Interviewer: The target is a bacterial hydroxyacylglutathione hydrolase: MIKIQQIPVLTDNYIYLIHDTESMETTVVDPAVAEPVLACLNQNGWQLNTILNTHHHGDHVGGNLELKQQTGCKIIGSALDMVRIPAIDSGCNEGDIIKLGQHNIQVIECSGHTTGHIAFYIAAADALFCGDTLFAMGCGRLFEGSAEQMWQSLSKFTTLPSETKIYCAHEYTAANAQFALSVEPNNHDLLSTIEHVQQLRANNQATVPTTLAQELATNPFLRPNSLDIQNTLDMQGASELAVFTELRTRKNHF

The starting design is an 88-residue minibinder: MEVDFDKYEAVYTLDINGDKTIAIALEVYEDYNQNGEDVGYYEIYVFVKPADEEEFYAVGVMSFSELDDGMTLEEALEEAEEVAEEYA

A model of the two together, with the target as the first chain:
């Protein structure tokens, strides 16, 4: 059985600790800091085998060196980030498989936010760990990539099973929902989801993971074909990429 | 893989007693505030090249931003220099 523990750290980051109860192997995704991870490992009696980094930014890799020193774990990230990810042991590429006991972790390249950005998909857990590429009701800023790269990356995720849980790296949902409402004001699924998000955040509860089904219904960056979005943008009949690009540009200034 | 130091806004190098070279490199990304004004997002890398090796590898990355931390480019340059002094 695969157990996933969400560890909130810094202002709005999530670390994901993934444990397979059959093999007793433990993997962590994007450890921003080391101590909360070490505390969780100790509380559960778990040994850390692997760090998986989605990308090189400091708030995703800040715990890498200390965790490796304390646990002897291996650090895996994109082959494109071998220079930038601290203490990295190996690089991976699109379609590579990383093992968690007998389970497969499939690597999906998803450039856009950064050049070397990757996601980790675990079919046995119905889980996608997508870092800063896809958020609940949002997507990452384009620091190193183009809108076309990000659109292609997001389109890969839409081919996954609709009940796939989306484990993104930040608690941005409430802010993202305000932008989503500004560009798709007549989306009833969005309006219902905003009410639920507000209730969770009022109680200091996480809004992540979400599901791919929910994101397809509410996330404007997955909905460039929405007539409501296109009408609001005055882009009726524009290509999906053109609508996506305008959404990303408006979000940057929102 | 080889570090391309020409891409960084600033690089501070230190020789540690002939045992290793430390390079502190500042990368600057463009970000935006709610008024649409350009603000900085900064990554400070710590690279190490041991004397018996030919290539640098990363041992640390620190992130700062004008939006969350109030950090200007001038302050980010100072922070990178201060990080370098901690290894001196």
């Amino acid at each position: 059985m695969i157990k996933i523990q969400q560890i909130p750290v810094l202002t709005d980051n999530y670390i994901y600790l993934i444990h397979d109860t059959e093999s007793m192997e433990t993997t962590v995704v994007d450890p921003a800091v080391a101590e909360p991870v070490l505390a969780c490992l100790n509380q559960n009696g778990w040994q850390l085998n692997t760090i998986l980094n989605t990308h090189h930014h400091g708030d995703h890799v800040g715990g890498n060196l200390e965790l490796k020193q304390q646990t002897g774990c291996k650090i895996i990230g994109s082959a494109l980030d071998m220079v930038r990810i601290p203490a990295i042991d190996s690089g991976c590429n699109e379609g590579d498989i990383i093992k968690l006991g007998q389970h497969n972790i499939q690597v999906i390249e998803c450039s856009g936010h950064t050049t070397g950005h990757i996601a980790f998909y675990i079919a046995a857990a119905d889980a996608l760990f997508c870092g800063d590429t896809l958020f609940a009701m949002g997507c990452g800023r384009l620091f190193e990539g183009s809108a076309e790269q990000m659109w292609q990356s997001l389109s890969k995720f839409t081919t996954l099973p609709s009940e796939t849980k989306i484990y993104c790296a930040h608690e941005y949902t409430a802010a993202n929902a305000q932008f989503a409402l500004s560009v798709e004001p007549n989306n009833h699924d969005l309006l219902s989801t905003i009410e639920h998000v507000q209730q969770l955040r009022a109680n200091n509860q996480a809004t992540v993971p979400t599901t791919l089904a929910q994101e397809l219904a509410t996330n404007p960056f997955l909905r460039p074909n929405s007539l409501d979005i296109q009408n609001t943008l005055d882009m009726q009949g524009a290509s999906e990429l053109a609508v996506f690009t305008e959404l990303r540009t408006r979000k940057n200034h929102f | 893989m080889e570090v391309d130091f020409d891409k960084y806004e600033a690089v501070y190098t230190l020789d540690i007693n002939g045992d290793k070279t430390i390079a502190i490199a500042l990368e600057v990304y463009e970000d935006y505030n709610q008024n649409g004004e350009d603000v900085g997002y900064y990554e400070i890398y710590v690279f190490v090249k041991p004397a018996d090796e030919e290539e640098f590898y990363a041992v640390g990355v620190m992130s700062f931003s004008e939006l969350d931390d109030g950090m200007t480019l001038e302050e980010a340059l100072e922070e990178a220099e201060e990080v370098a002094e901690e290894y001196a």

How does it sit?

Designer: The structures and all effects on binding are computed predictions, not measurements. The binder lays three strands across a site made mostly of loops. Its Tyr41, Glu43, Tyr45 and Ser63 meet the target's His56, His57 and Gly58. To one side, its Tyr29 and Asp31 reach the target's Arg141, Phe143 and Glu144. To the other, its Met1, Ala58 and Val61 cover the target's stretch from Met82 to Ala87.

Interviewer: What does M1W+A58L do?

Designer: Binder Met1 rests on the target's Met82 and Val83, while Ala58 lies against Arg84 and shares a backbone hydrogen bond with Ala87. The candidate is predicted to bind far more weakly, and cannot be placed reliably. Both replacements are bulkier, so crowding is plausible, but either could be responsible.

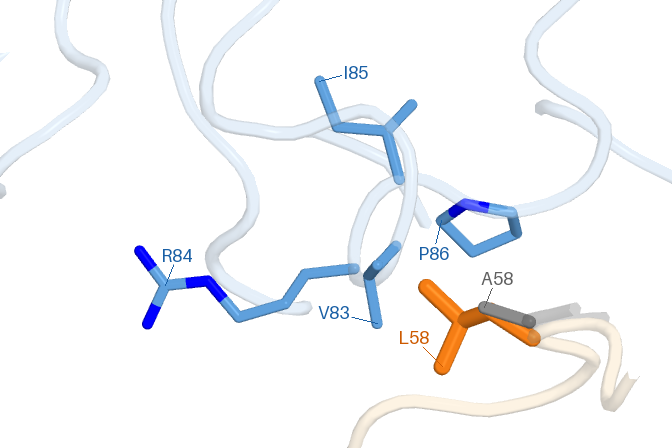
A58L overlaid on the earlier pose near target Val83 to Pro86, with the old side chain gray, the new one orange and target residues blue. Each close-up shows one of several predicted models, with close polar atoms joined by dashes; the text counts only contacts that most of the models share.

Interviewer: And Y41F?

Designer: Binder Tyr41 sits against the target's His57 and Phe143. This is expected to be a much weaker binder. The pose shifts, Phe41 finds no lasting contact, and binder Tyr29 loses the target's Glu144. The hydroxyl seems to matter, though it has no evident hydrogen bond to the target that would explain why.

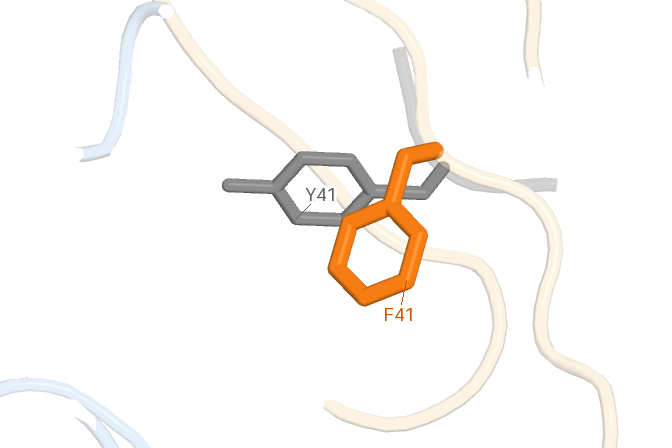
Y41F with the old binder overlaid on the new pose, and no target residue close enough to draw.

Interviewer: What about K7R+A58V?

Designer: Binder Lys7 is near the target's Arg84, also positive, and Ala58 has its Arg84 contact and backbone bond to Ala87. The pair is predicted to bind much more weakly. Arg7 keeps the repulsion, while Val58 touches the target from Val83 to Pro86 but lacks the backbone bond. Its branched side chain may hold the backbones apart, although the changes are not separated.

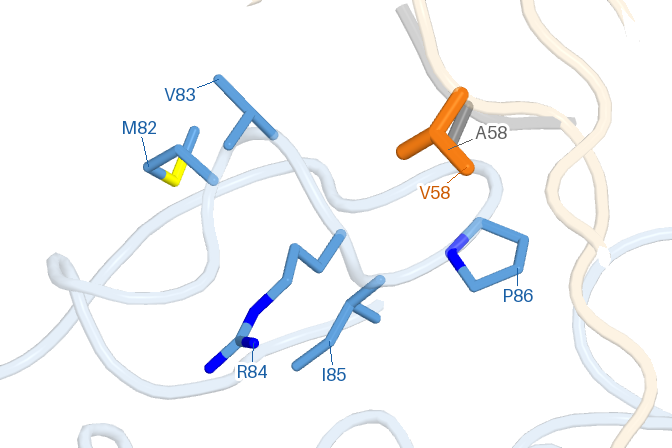
A58V beside the target's Met82 to Pro86.

Interviewer: How does D4N fare?

Designer: Binder Asp4 is a loop residue with no regular target contact. Predicted binding is about the same. Asn4 also stays clear, which probably makes the charge unimportant. The starting design remains the incumbent.

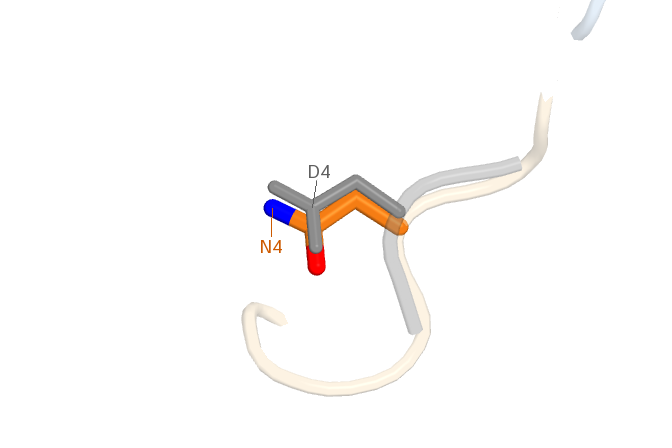
D4N, with no target residue close enough to draw.

Interviewer: Suppose we take K7P+Y41F?

Designer: Binder Lys7 neighbours the target's Arg84, and Tyr41 contacts His57 and Phe143. A far weaker binder is expected, with no dependable pose. Proline removes a repulsive charge but also constrains the backbone. Since Y41F is damaging alone, this says little about Pro7.

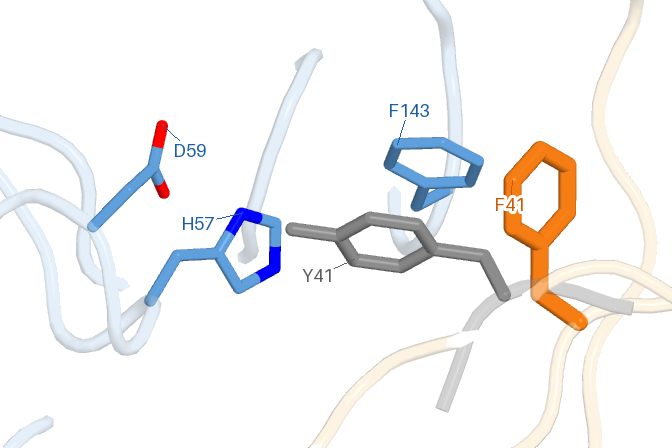
Y41F overlaid on the earlier pose near target His57, Asp59 and Phe143.

Interviewer: What happens with G60R?

Designer: Binder Gly60, in strand 4, only grazes the target's Pro86. The candidate is predicted to bind more tightly and becomes the incumbent. Arg60 also just brushes Pro86, and binder Asp31 loses contact with the target's Phe143, so the contacts don't explain the gain. Replacing flexible glycine may steady the strand.

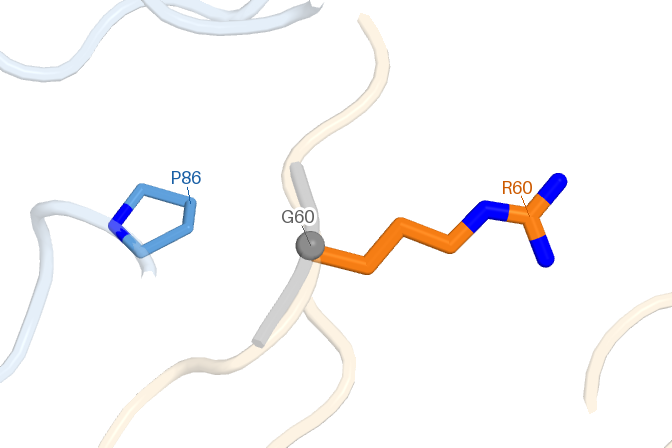
G60R beside target Pro86.

Interviewer: With Arg60 in place, what does E43K do?

Designer: Binder Glu43 leans on the target's His57 and hydrogen-bonds to the backbone of Gly58. With lysine, the design is predicted to bind far more weakly, and its placement becomes uncertain. A long, positive side chain may fit poorly against this histidine-rich loop.

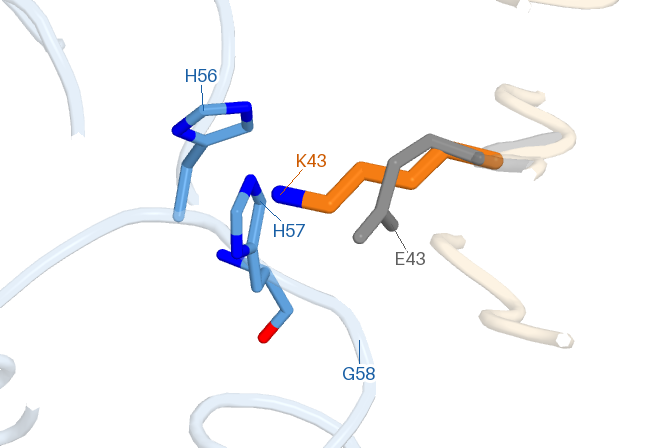
E43K overlaid on the earlier pose near target His56, His57 and Gly58.

Interviewer: And Y45F?

Designer: Binder Tyr45 lies against the target's His56 and Arg84, and hydrogen-bonds to His56. Expected binding is essentially unchanged, so the incumbent keeps tyrosine. Phe45 preserves the packing, and binder Glu43 picks up a hydrogen bond to His56. The ring seems more important than the hydroxyl, perhaps because a neighbour can compensate.

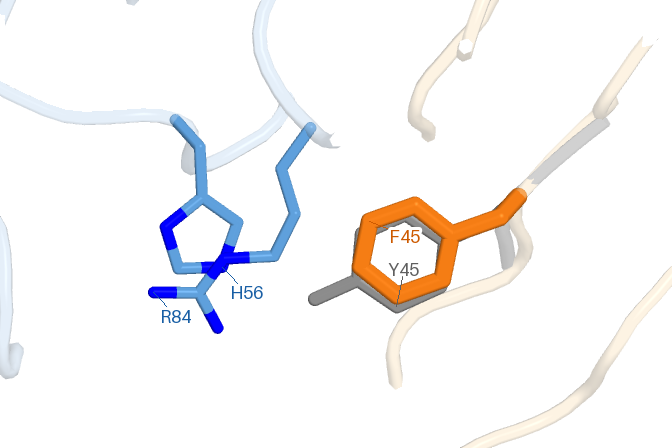
Y45F with target His56 and Arg84.

Interviewer: What do you predict for V59E+D68E?

Designer: Binder Val59 skims the target's Leu65 and Pro86, and Asp68 has no consistent contact. This is expected to be a stronger binder, and both changes join Arg60 in the incumbent. Glu59 remains peripheral, while Glu68 approaches the target's Asp12, another negative charge. Those contacts offer no explanation, and neither change can be credited alone.

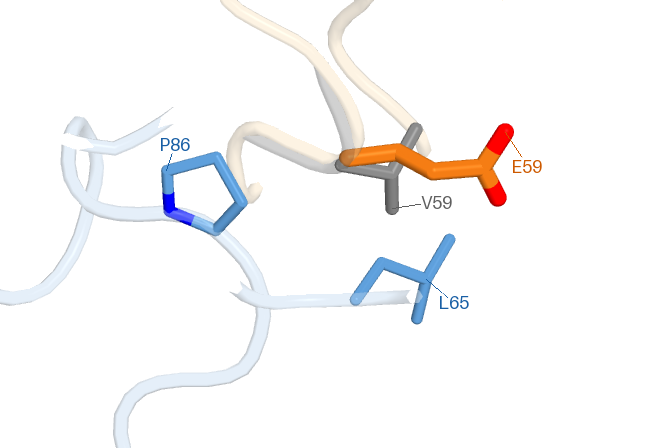
V59E near target Leu65 and Pro86.

Interviewer: How about Y45W?

Designer: Binder Tyr45 still contacts the target's His56 and Arg84, with its hydrogen bond to His56. The candidate is predicted to bind much more weakly. Trp45 touches His56 and Pro86 but loses both Arg84 and the hydrogen bond, and binder Tyr29 comes away from the target's His57. As phenylalanine is tolerated, the larger ring system is the likely problem.

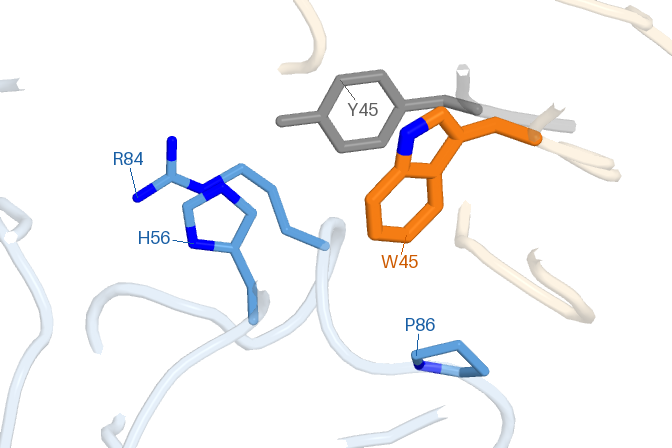
Y45W with target His56, Arg84 and Pro86.

Interviewer: What does E43Q give?

Designer: Binder Glu43 contacts the target's His57 and bonds to the Gly58 backbone. Glutamine is predicted to bind more tightly and joins the incumbent. Gln43 keeps the His57 contact, although the hydrogen bond goes. It retains glutamate's shape without the charge, which may be costly to bury or to hold near the target's Glu144. Given the lysine result, this spot appears to prefer a neutral residue.

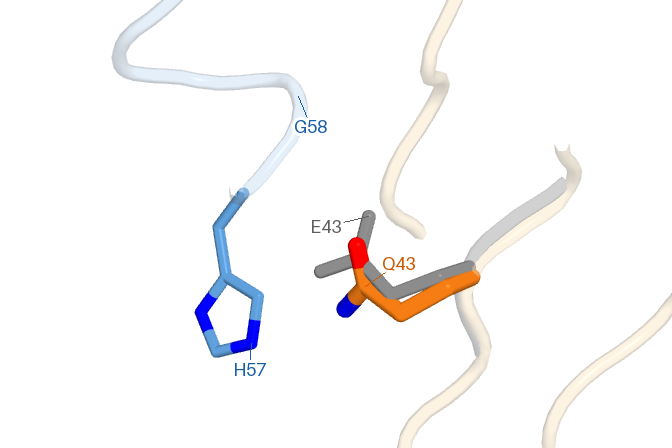
E43Q beside target His57 and Gly58.

Interviewer: And Y29D?

Designer: In the incumbent, binder Tyr29 contacts the target's His57, Phe143 and Glu144, hydrogen-bonding to His57 and Glu144. The candidate is expected to be a weaker binder. Asp29 still touches Phe143, but loses the hydrogen bonds and puts a negative charge near Glu144. Shorter reach and repulsion probably both contribute.

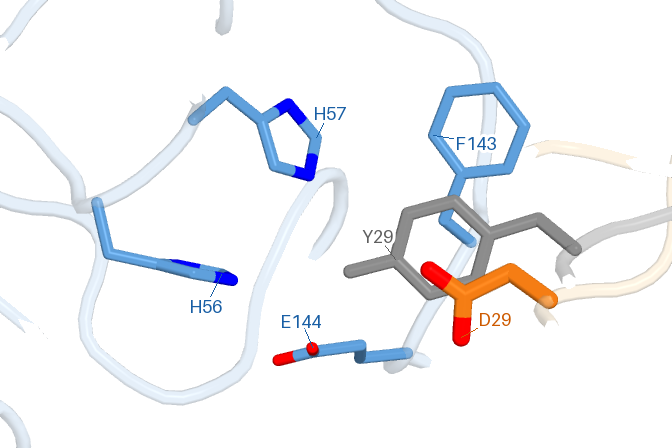
Y29D among target His56, His57, Phe143 and Glu144.

Interviewer: What happens with S63P?

Designer: Binder Ser63 hydrogen-bonds to the backbone of the target's Gly58. With proline, it is predicted to bind far more weakly. Pro63 hardly reaches Gly58 and Asp59, and binder Tyr29 and Asp31 lose their packing against the target's His57 and Arg141, respectively. Proline cannot donate a hydrogen bond and suits strands poorly, so the disturbance plausibly spreads across the sheet.

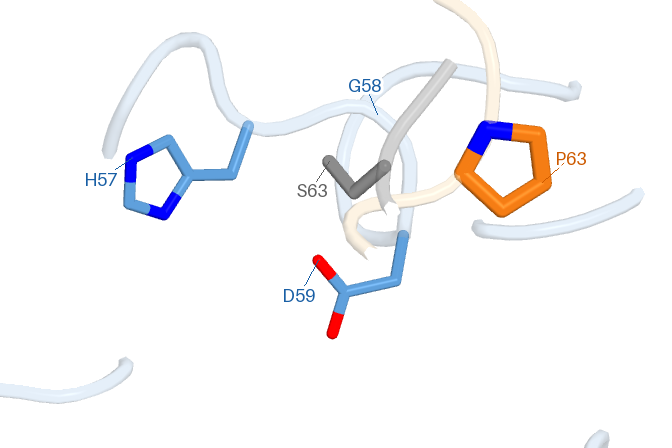
S63P near target His57, Gly58 and Asp59.

Interviewer: How does E59Q compare?

Designer: Binder Glu59 makes only glancing contact with the target's Leu65 and Pro86. The candidate is expected to bind about as well, and the incumbent stands. Gln59 is equally peripheral, suggesting that the earlier paired gain does not depend on a negative charge here.

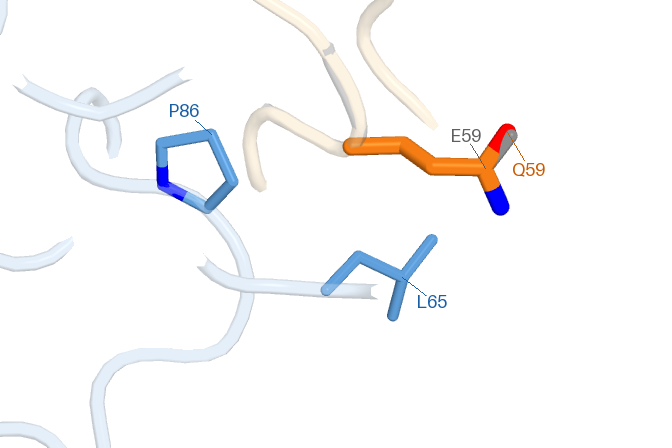
E59Q near target Leu65 and Pro86.

Interviewer: And N17D?

Designer: Binder Asn17 is in a loop with no persistent target contact. Predicted binding stays about level, so the change is not kept. Asp17 doesn't engage the target either, which probably explains the indifference.

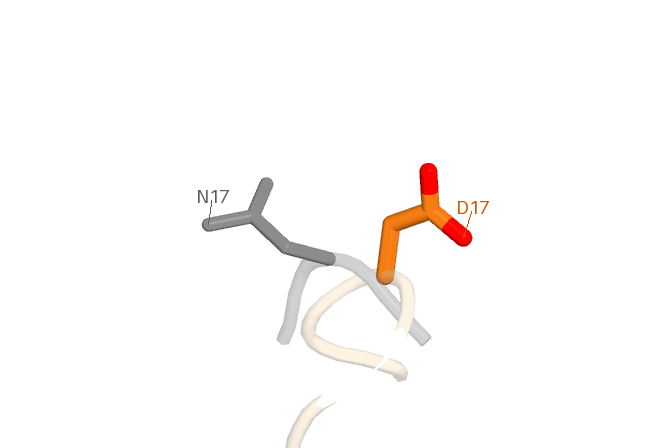
N17D, with no target residue close enough to draw.

Interviewer: What about Y45K?

Designer: Binder Tyr45 has its ring against the target's His56 and Arg84 and its hydrogen bond to His56. This is expected to be a much weaker binder, and no convincing pose emerges. Lysine removes the ring and would bring a positive charge near Arg84, both plausible penalties.

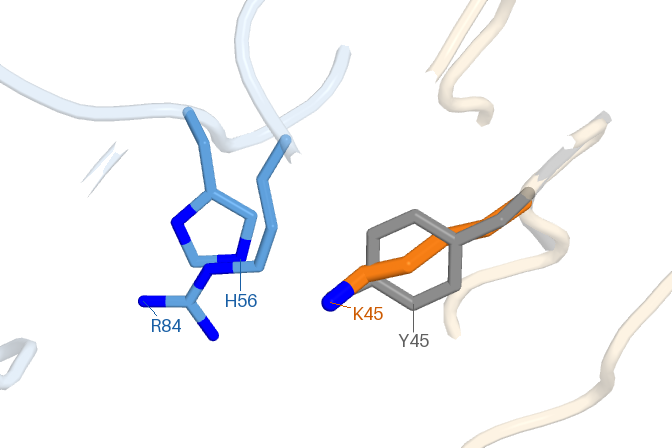
Y45K overlaid on the earlier pose near target His56 and Arg84.

Interviewer: Which design comes out best overall?

Designer: The incumbent carrying E43Q+V59E+G60R+D68E: MEVDFDKYEAVYTLDINGDKTIAIALEVYEDYNQNGEDVGYYQIYVFVKPADEEEFYAERVMSFSELEDGMTLEEALEEAEEVAEEYA

It is predicted to bind far more tightly than the starting design, and its interface is modelled with confidence.

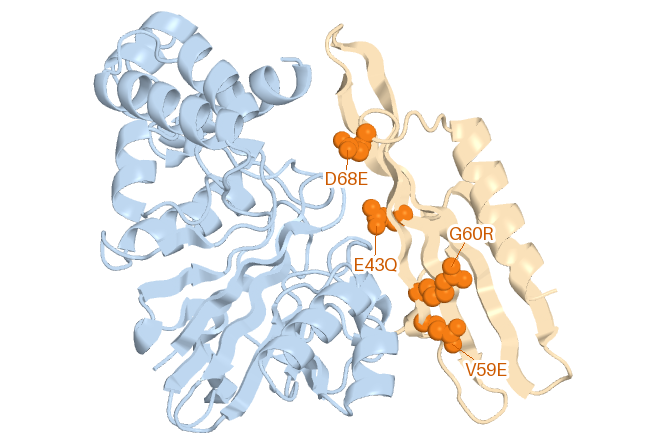
The final complex, with the target pale blue, the binder pale orange and side chains differing from the start as orange spheres.

Interviewer: So what does this target want from a binder?

Designer: The predictions favor a sheet presenting aromatic and neutral polar side chains to the target's histidine loop and its neighbours. On the binder, that means Tyr29 reaching His57 and Glu144, Tyr41 with its hydroxyl intact beside Phe143, and tyrosine or phenylalanine at 45 against His56 and Arg84. Glutamine is preferred at 43 against His57, and Ser63 bonds to the Gly58 backbone. Binder Asp31 keeps a salt bridge to the target's Arg141, though its importance is untested.

At the binder's margins, the predictions favor arginine over glycine at 60, and Glu59 with Glu68, for reasons the contacts leave open. They argue against lysine at 43 or 45, tryptophan at 45, phenylalanine at 41, aspartate at 29 and proline at 63. Keeping binder Ala58 small also looks prudent, although that evidence comes only from paired changes.